# Reading a nanobody interface on an NTF2 family protein

A tryptophan lies on one strand of the binding site, among the aromatic and aliphatic side chains of a pocket formed by sheet and helices. It belongs to the target, a nuclear transport factor 2 (NTF2) family protein from Gammaproteobacteria. All structures and binding outcomes here come from computation, not measurement.

Target sequence: MDESHCRHLIEHYLQAYNRFDIDAMLAVLAHNVRFENHSGGQLTMVTEGIDAFGELARQSAPLFREREQRLLELIFKDGVVLASIGWRGVFAQDIPDGPGAGTELALQGHSEFAFEDGRIVRIVDRS

Starting nanobody (VHH): QLQLVESGGGLVQAGGSLRLSCTASGFAFLMGWFRQGPGKEREFVASINSGDGRTNYADSVKGRFTISRDNAKNTLYLQMNSLKSEDTAVYYCAAGAIGPYSSYKKKSDYAYWGKGTRVTVSS

Here is the predicted structure of the unmutated complex.
Amino acid sequence: MDESHCRHLIEHYLQAYNRFDIDAMLAVLAHNVRFENHSGGQLTMVTEGIDAFGELARQSAPLFREREQRLLELIFKDGVVLASIGWRGVFAQDIPDGPGAGTELALQGHSEFAFEDGRIVRIVDRS
Amino acid sequence: QLQLVESGGGLVQAGGSLRLSCTASGFAFLMGWFRQGPGKEREFVASINSGDGRTNYADSVKGRFTISRDNAKNTLYLQMNSLKSEDTAVYYCAAGAIGPYSSYKKKSDYAYWGKGTRVTVSS
Repeated sequence: MDESHCRHLIEHYLQAYNRFDIDAMLAVLAHNVRFENHSGGQLTMVTEGIDAFGELARQSAPLFREREQRLLELIFKDGVVLASIGWRGVFAQDIPDGPGAGTELALQGHSEFAFEDGRIVRIVDRS
Repeated sequence: QLQLVESGGGLVQAGGSLRLSCTASGFAFLMGWFRQGPGKEREFVASINSGDGRTNYADSVKGRFTISRDNAKNTLYLQMNSLKSEDTAVYYCAAGAIGPYSSYKKKSDYAYWGKGTRVTVSS
């Protein structure tokens, strides 16, 4: 799969994320997609398969009234795409003893994407 | 709104064991326990996800505490063994994945919280 196609799938995925369109996010994923989240070098979350990923995505969406994964850079290497991501979210509800509804959280991170049969088969988020 | 209700707190002697429960009003992909000791900020204790069942523990409780969940009952557990006076705290159940790149160890990574259950460890 060429670089232009990989970029298109990633941009479609991120745009769907940003507008809370879970079905559109899933439309570019392989049925056997694997998702990982790493924080500080530690694997903190794993889902296997599109159903588990969709459930995680649906449970996470209502936590924010606004969210964005802003694509900053793509690096193509050995069939894998490394994306630099600026993430932000605005809380939909108060966090006890923490930020109130409407507070913005911003993070920088990196996402690795792998592809199989014209679909995203692996997403690895690292921060 | 996801609602979380803790139970199982009480008075226990050092070296003893106690099991906390948290009943959720619906399915949550990520659940965890925090605690707040006297004069301290609320701190992470343990978390468990429903994907591969991966668990994470604070260093201070690793090897002594075990987090688990019963998906049929939407119930989260914390088995606390070899209790120390330093474990005295109000224990809070928490749920929710806040977004990508989260450590799942910060209060801001969790959107839903119970009211807490008190654990007192006497020497």

Numbering is sequential along each chain, with no antibody scheme. Target residues are marked as such; all others are the binder's. Each step edits the running best, initially the starting nanobody.

## CDR3 and its surroundings

Problem 1. S108D puts a negative charge in CDR3, where serine grazes target F91 and I95. Is predicted binding enhanced?

Solution. No, it is predicted to diminish, and the edit is dropped. D108 rests against target P99. These nonpolar surroundings probably offer a carboxylate little in return for the water it sheds.

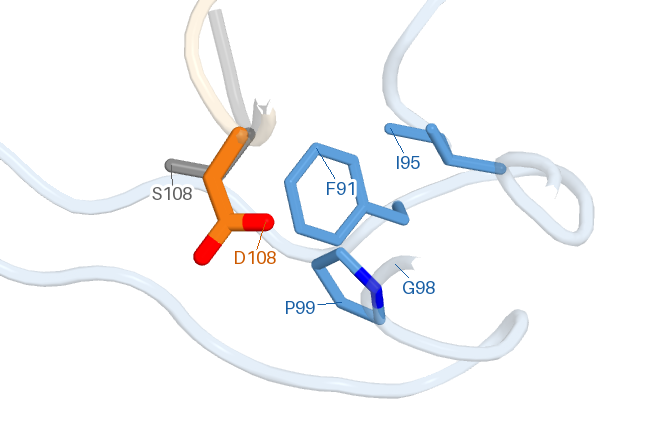
S108D near target F91, I95 and P99, with the old side chain gray, the new one orange and target residues blue. Only one of the repeated predictions is pictured each time, with dashes for its possible hydrogen bonds; only those that persist from model to model count as bonds in the text.

Problem 2. N49D in CDR2 accompanies P100V and Y104Q in CDR3. N49 contacts target M45; P100 meets target Y17, Q69 and W87; Y104 lies against target N37, T44 and M45. Where does the variant stand relative to the running best?

Solution. Far behind in predicted binding, so the start is retained. No reliable bound arrangement emerges. Losing proline's rigidity or tyrosine's broad face could be responsible, as could the added charge.

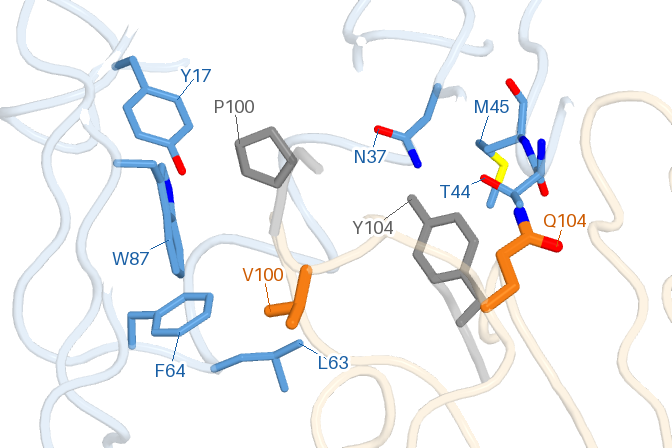
P100V and Y104Q, overlaid on the earlier pose, near target Y17, N37, M45 and W87.

Problem 3. A97G and D109R both alter CDR3. The A97 backbone hydrogen-bonds to target S60, while D109 has no lasting contact. What does the pair do to binding?

Solution. It enhances predicted binding and is carried forward. G97 only brushes the helix around target S60, and R109 lightly touches a patch including target F64, W87 and L105. I98 gains target N37 and M45 but loses target F64. The loop may settle more favorably, though neither edit can be credited alone.

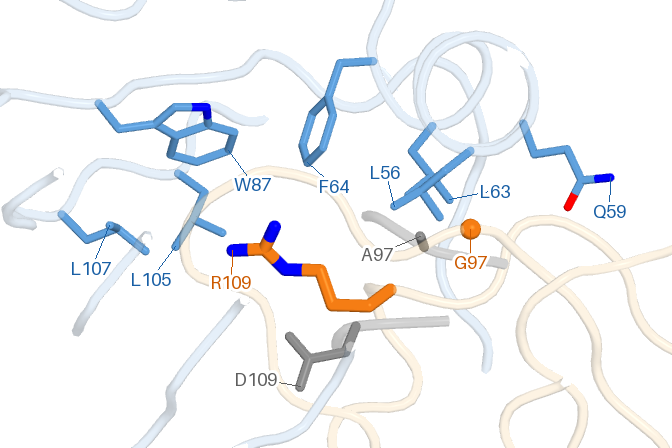
A97G and D109R with target L56, Q59, F64, W87 and L105.

Problem 4. I98W enlarges the CDR3 side chain touching target N37 and M45. What happens to affinity?

Solution. Predicted affinity falls, and isoleucine stays. W98 contacts target N37, T44, M45 and L56, with a backbone hydrogen bond to target S60, but N56 and Y104 lose target Q42. In this setting, the bulky ring seems to disturb its neighbors along the strand.

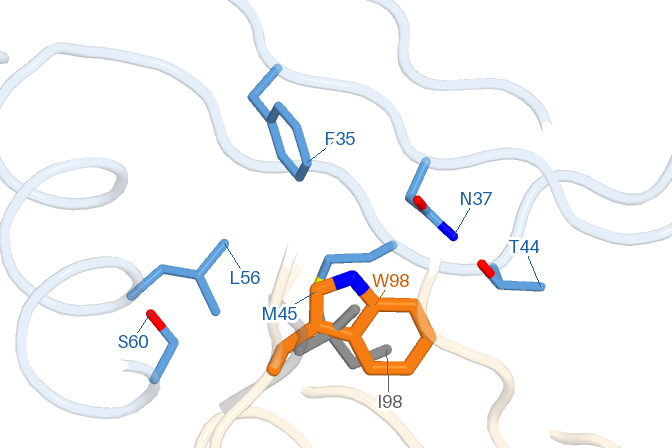
I98W among target N37, T44, M45, L56 and S60.

## The helix face and the pocket floor

Problem 5. F29Y in CDR1 comes with P100Y. F29 lies against target M45, A52, E55 and L56, its backbone bonding to target Q59. P100 meets target Y17 and Q69. Is binding enhanced?

Solution. No, predicted binding is greatly diminished, and both edits are discarded. The binder cannot be placed with confidence. Both variants that replace P100 fare badly, suggesting that proline shapes the loop, but neither isolates it.

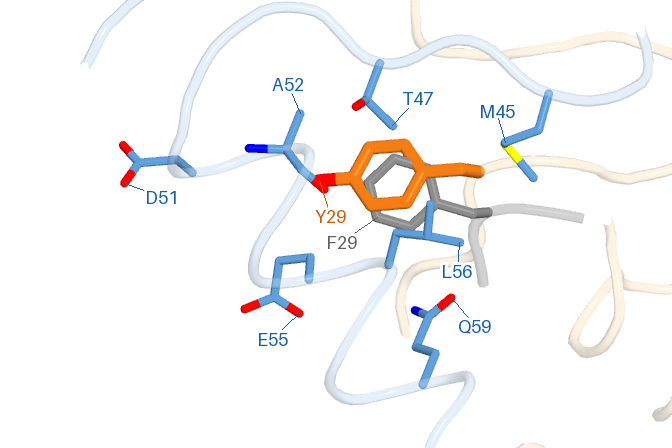
F29Y beside target M45, A52, E55, L56 and Q59.

Problem 6. G97A is paired with Y101H. G97 skims the helix around target S60. Y101, also in CDR3, spreads over the sheet forming the pocket floor, including target I85, W87, H110 and R126, and hydrogen-bonds to target S111. Where does this variant stand?

Solution. Its predicted binding is far behind the running best, which stays. Its position on the target is uncertain. Since the starting design accommodates A97, suspicion falls on the smaller, more polar histidine.

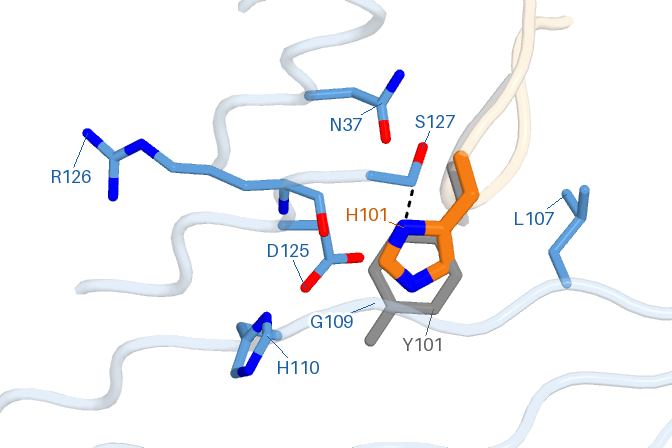
Y101H with target N37, H110, D125, R126 and S127.

Problem 7. Y101H now comes with K105F, further along CDR3. Y101 covers the pocket floor, whereas K105 has no consistent target partner. What do these edits do to binding?

Solution. They severely impair predicted binding and are dropped. Again no dependable pose is found. The shared Y101H is the likely cause, perhaps because histidine lacks tyrosine's reach.

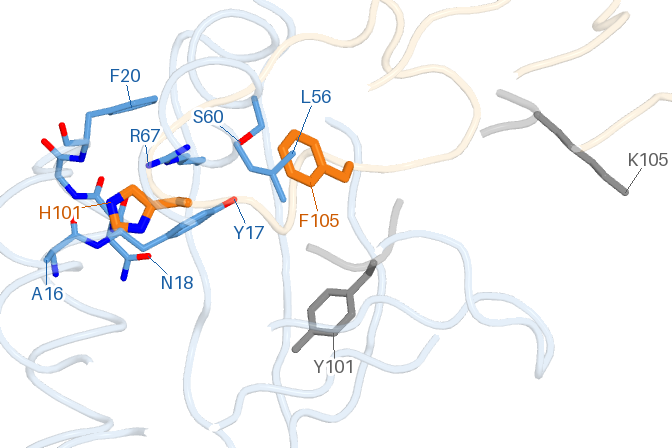
Y101H and K105F, overlaid on the earlier pose, near target Y17, F20, L56 and S60.

## The strand beside CDR2 and the pocket interior

Problem 8. N49V and N56H replace asparagines at either end of CDR2. N49 hydrogen-bonds to the backbone of target T44 and touches target M45; N56 bonds to target Q42. What happens to affinity?

Solution. Computed affinity falls, so both asparagines remain. V49 touches target M45 and H56 touches target T44, without the former hydrogen bonds. Packing alone apparently fails to replace them.

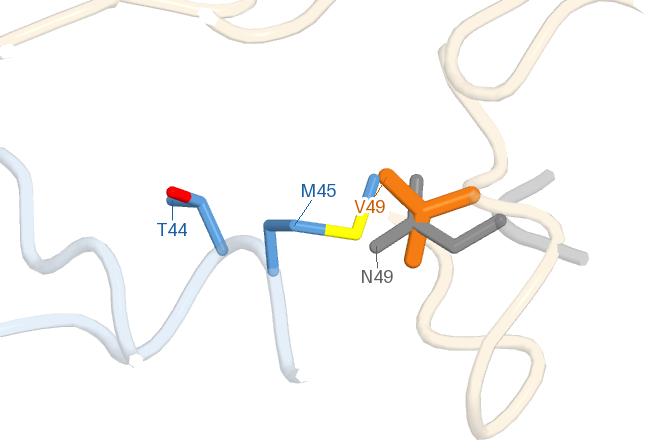
N49V beside target T44 and M45.

Problem 9. A28H in CDR1 accompanies Y101W. A28 grazes target Q59, and Y101 lies on the sheet, bonded to target S111. Is binding enhanced?

Solution. No, it is predicted to diminish, and neither edit is kept. H28 meets target Q59. W101 preserves the sheet packing and adds target Q69, but lacks the bond to target S111. Tyrosine's hydroxyl may matter more than extra ring area, although A28H could contribute.

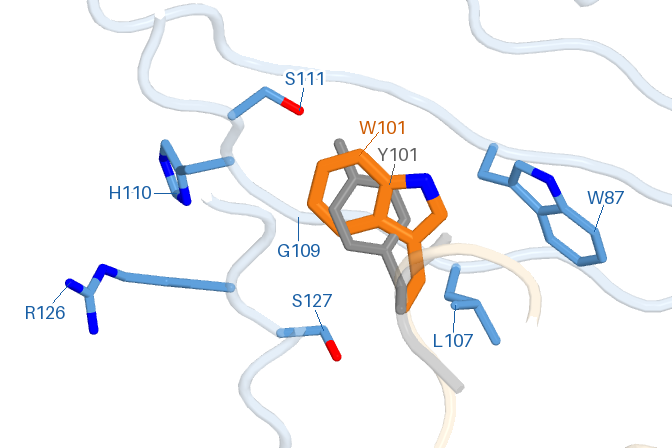
Y101W with target W87, H110, S111 and R126.

Problem 10. N49S shortens the residue bonded to the backbone of target T44. Y112L, at the end of CDR3, replaces a ring in faint contact with target P62. Where does the variant stand?

Solution. Behind in modelled binding, leaving the running best unchanged. S49 only brushes target M45, while L112 contacts target Q93. Serine may be too short to bond to the strand, but the edits are not separated.

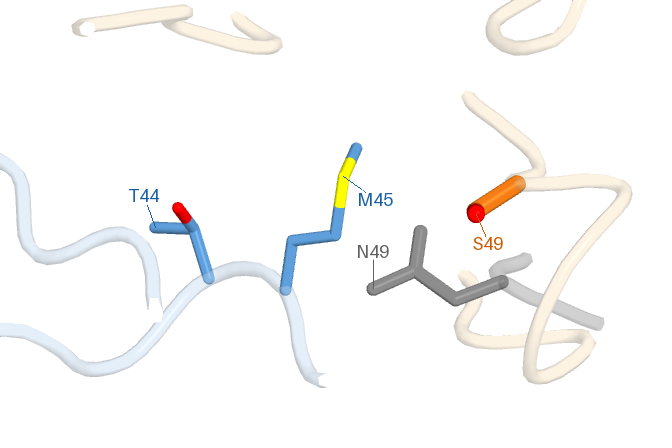
N49S next to target T44 and M45.

Problem 11. R54K in CDR2 joins I98W and G99M in CDR3. R54 contacts target L43, I98 contacts target N37 and M45, and G99 just reaches target N37 and S60. What does the combination do to binding?

Solution. It enhances predicted binding and becomes the running best. K54 meets target Q42. W98 now sits among target Y17, M25, F35, F53, L56 and A57, hydrogen-bonding to target D125, while M99 covers target F64, W87 and F91. Filling this hydrophobic pocket plausibly drives the gain. I98W alone lies elsewhere and loses ground in step 4, so its value appears to depend on the accompanying edits.

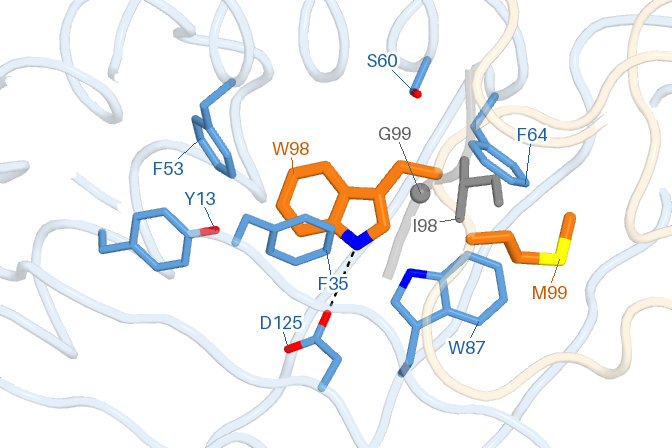
I98W and G99M among target F35, F53, F64, W87 and D125.

## CDR1 and CDR2 along the rim

Problem 12. F29V, N49L and A111D span all three loops. F29 contacts target M45, T47, E55, L56 and Q59. N49 bonds to target Q42 and touches target L43 and T44. A111 rests on target L63. What happens to affinity?

Solution. Predicted affinity falls sharply, and the edits are discarded. With no trustworthy pose, the candidate causes are a lost ring, a lost amide and a charge beside leucine.

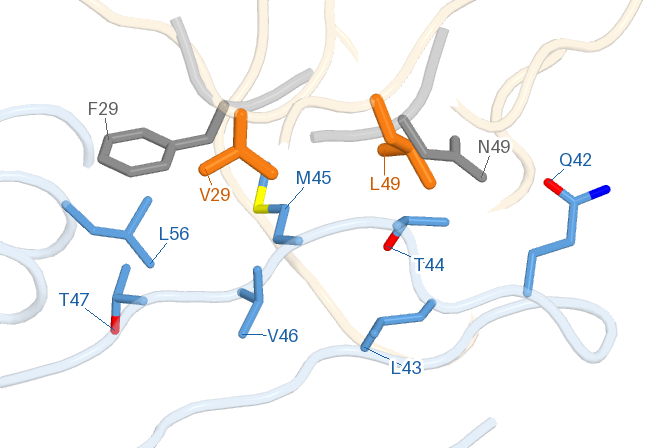
F29V and N49L, overlaid on the earlier pose, near target Q42, T44, M45 and L56.

Problem 13. L30T and K54S put small hydroxyl-bearing residues in CDR1 and CDR2. L30 scarcely reaches target M45, and K54 leans on target Q42. Is binding enhanced?

Solution. Yes, predicted binding is enhanced, and both edits are kept. T30 hydrogen-bonds to the backbone of target T44, and S54 retains target Q42. The Y101 and S102 backbones gain bonds to target N37, though W98 loses its bond to target D125. Short polar groups probably suit the strand's exposed backbone; each edit's share is unknown.

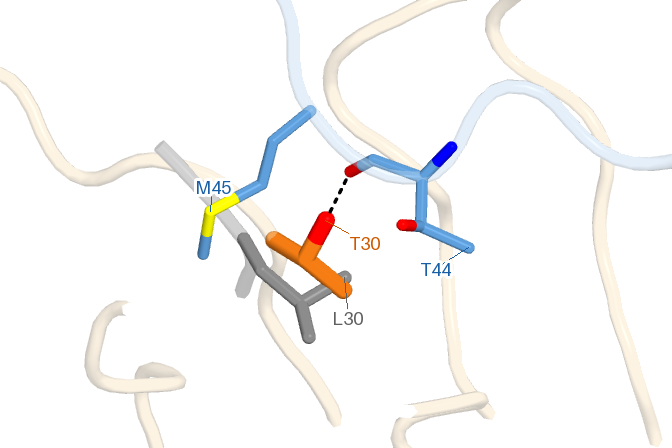
L30T beside target T44 and M45.

Problem 14. A28F enlarges a residue with no stable target contact, and K105D reverses a charge that grazes target Q42. Where does the variant stand?

Solution. Behind the running best in predicted binding, so it is set aside. F28 merely brushes target Q59, D105 finds no partner, and K107 loses its salt bridge to target D97. The new acid might compete for that lysine, though neither edit is tested alone.

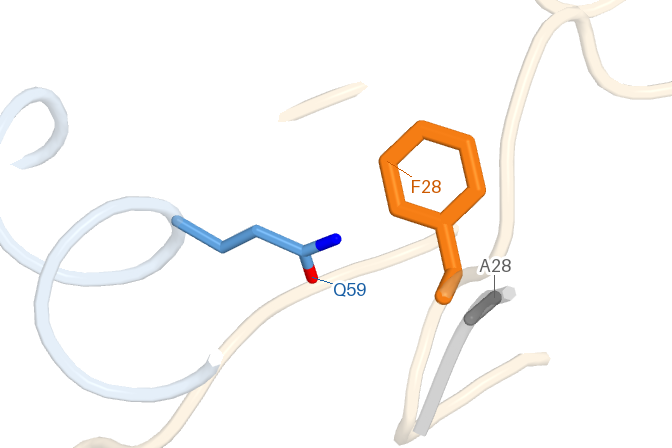
A28F near target Q59.

Problem 15. D52G removes a CDR2 side chain. D52 lies against target L43 and hydrogen-bonds to its backbone. What does the edit do to binding?

Solution. It enhances computed binding and is carried forward. G52 makes no persistent contact, so local contacts do not explain the gain. N49 shifts its hydrogen bond from target Q42 to the backbone of target L43, and F29 trades target M45 for target A52 and E55. Glycine's flexibility may let the loops reseat.

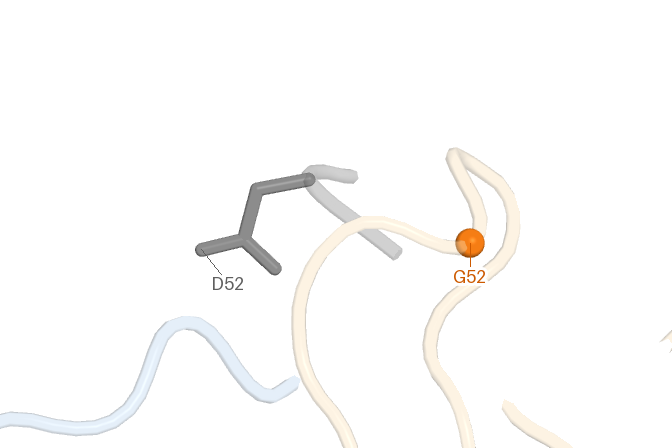
D52G, with the old binder overlaid on the new pose.

## Between strand and helix

Problem 16. W98V and Y104T shrink CDR3 aromatics. W98 fills the pocket around target Y17, M25, F35 and F53, while Y104 covers target T44 and M45. What happens to affinity?

Solution. Predicted affinity falls steeply, so both rings stay. V98 keeps its backbone bond to target S60 but packs only against target M45 and L56. T104 hardly reaches target T44. Lost hydrophobic burial at either or both positions is the likely reason.

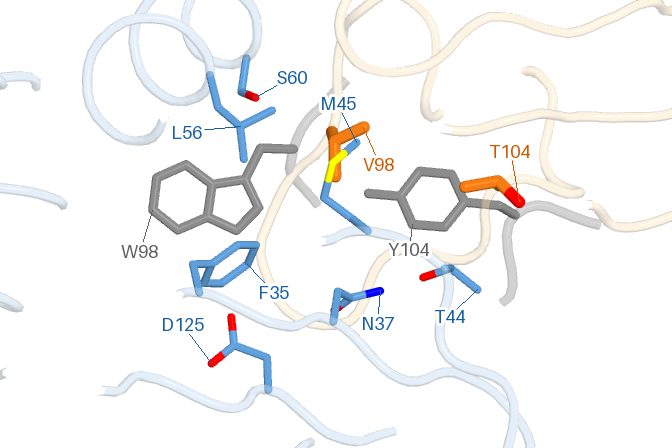
W98V and Y104T with target F35, T44, M45, L56 and S60.

Problem 17. F29H changes the CDR1 ring lying against target T47, A52, E55, L56 and Q59. Is binding enhanced?

Solution. No, predicted binding is greatly diminished, and phenylalanine stays. H29 still touches the helix and hydrogen-bonds to the backbone of target A52 and L56, but T30 and N49 lose their bonds to the strand. This single edit suggests that new hydrogen bonds cannot substitute for a well-seated nonpolar ring here.

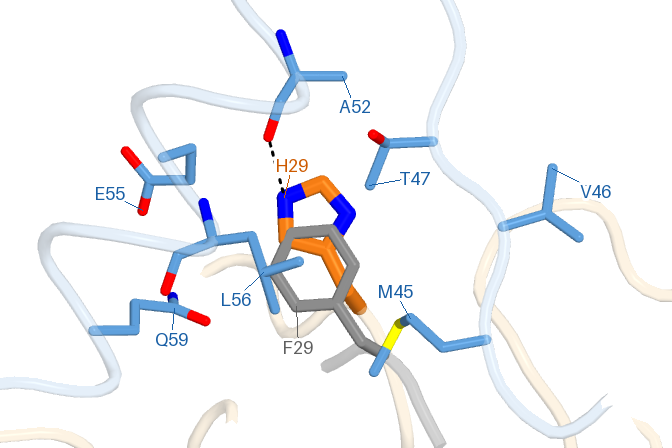
F29H beside target T47, A52, E55, L56 and Q59.

## The whole interface

The best design carries L30T, D52G, R54S, A97G, I98W, G99M and D109R. It is predicted to bind far better than the start, and its interface is modelled with confidence.

Final sequence: QLQLVESGGGLVQAGGSLRLSCTASGFAFTMGWFRQGPGKEREFVASINSGGGSTNYADSVKGRFTISRDNAKNTLYLQMNSLKSEDTAVYYCAAGGWMPYSSYKKKSRYAYWGKGTRVTVSS

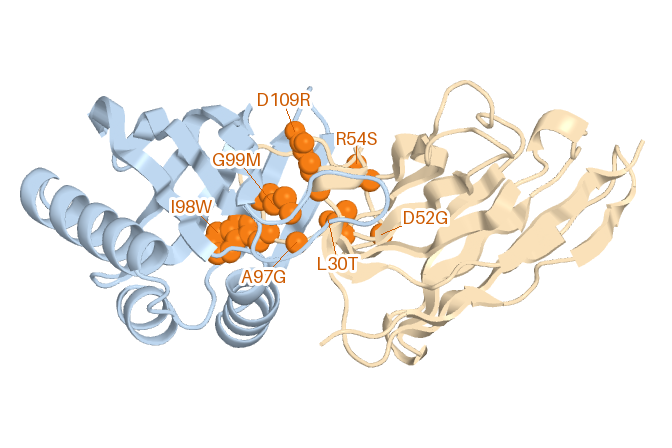
The final complex, with the target pale blue, the binder pale orange and side chains that differ from the start as orange spheres.

The predictions favor a CDR3 that fills the target's hydrophobic pocket, with tryptophan at 98 alongside methionine at 99. They also favor retaining P100, Y104 over target T44 and M45, and Y101, which both covers the sheet and bonds to target S111. In CDR1, position 29 does best with phenylalanine against the helix.

Along the strand from target Q42 to V46, the favored side chains are short hydrogen-bonding ones, as in T30, N49 and S54, with glycine at 52. At the rim, K107 supplies a positive partner for target D97.

The predictions argue against histidine at 29 and aspartate at 108. Less certainly, because the evidence comes from combined edits, they also discourage replacing N49, P100 or Y101 and shrinking the rings at 98 and 104.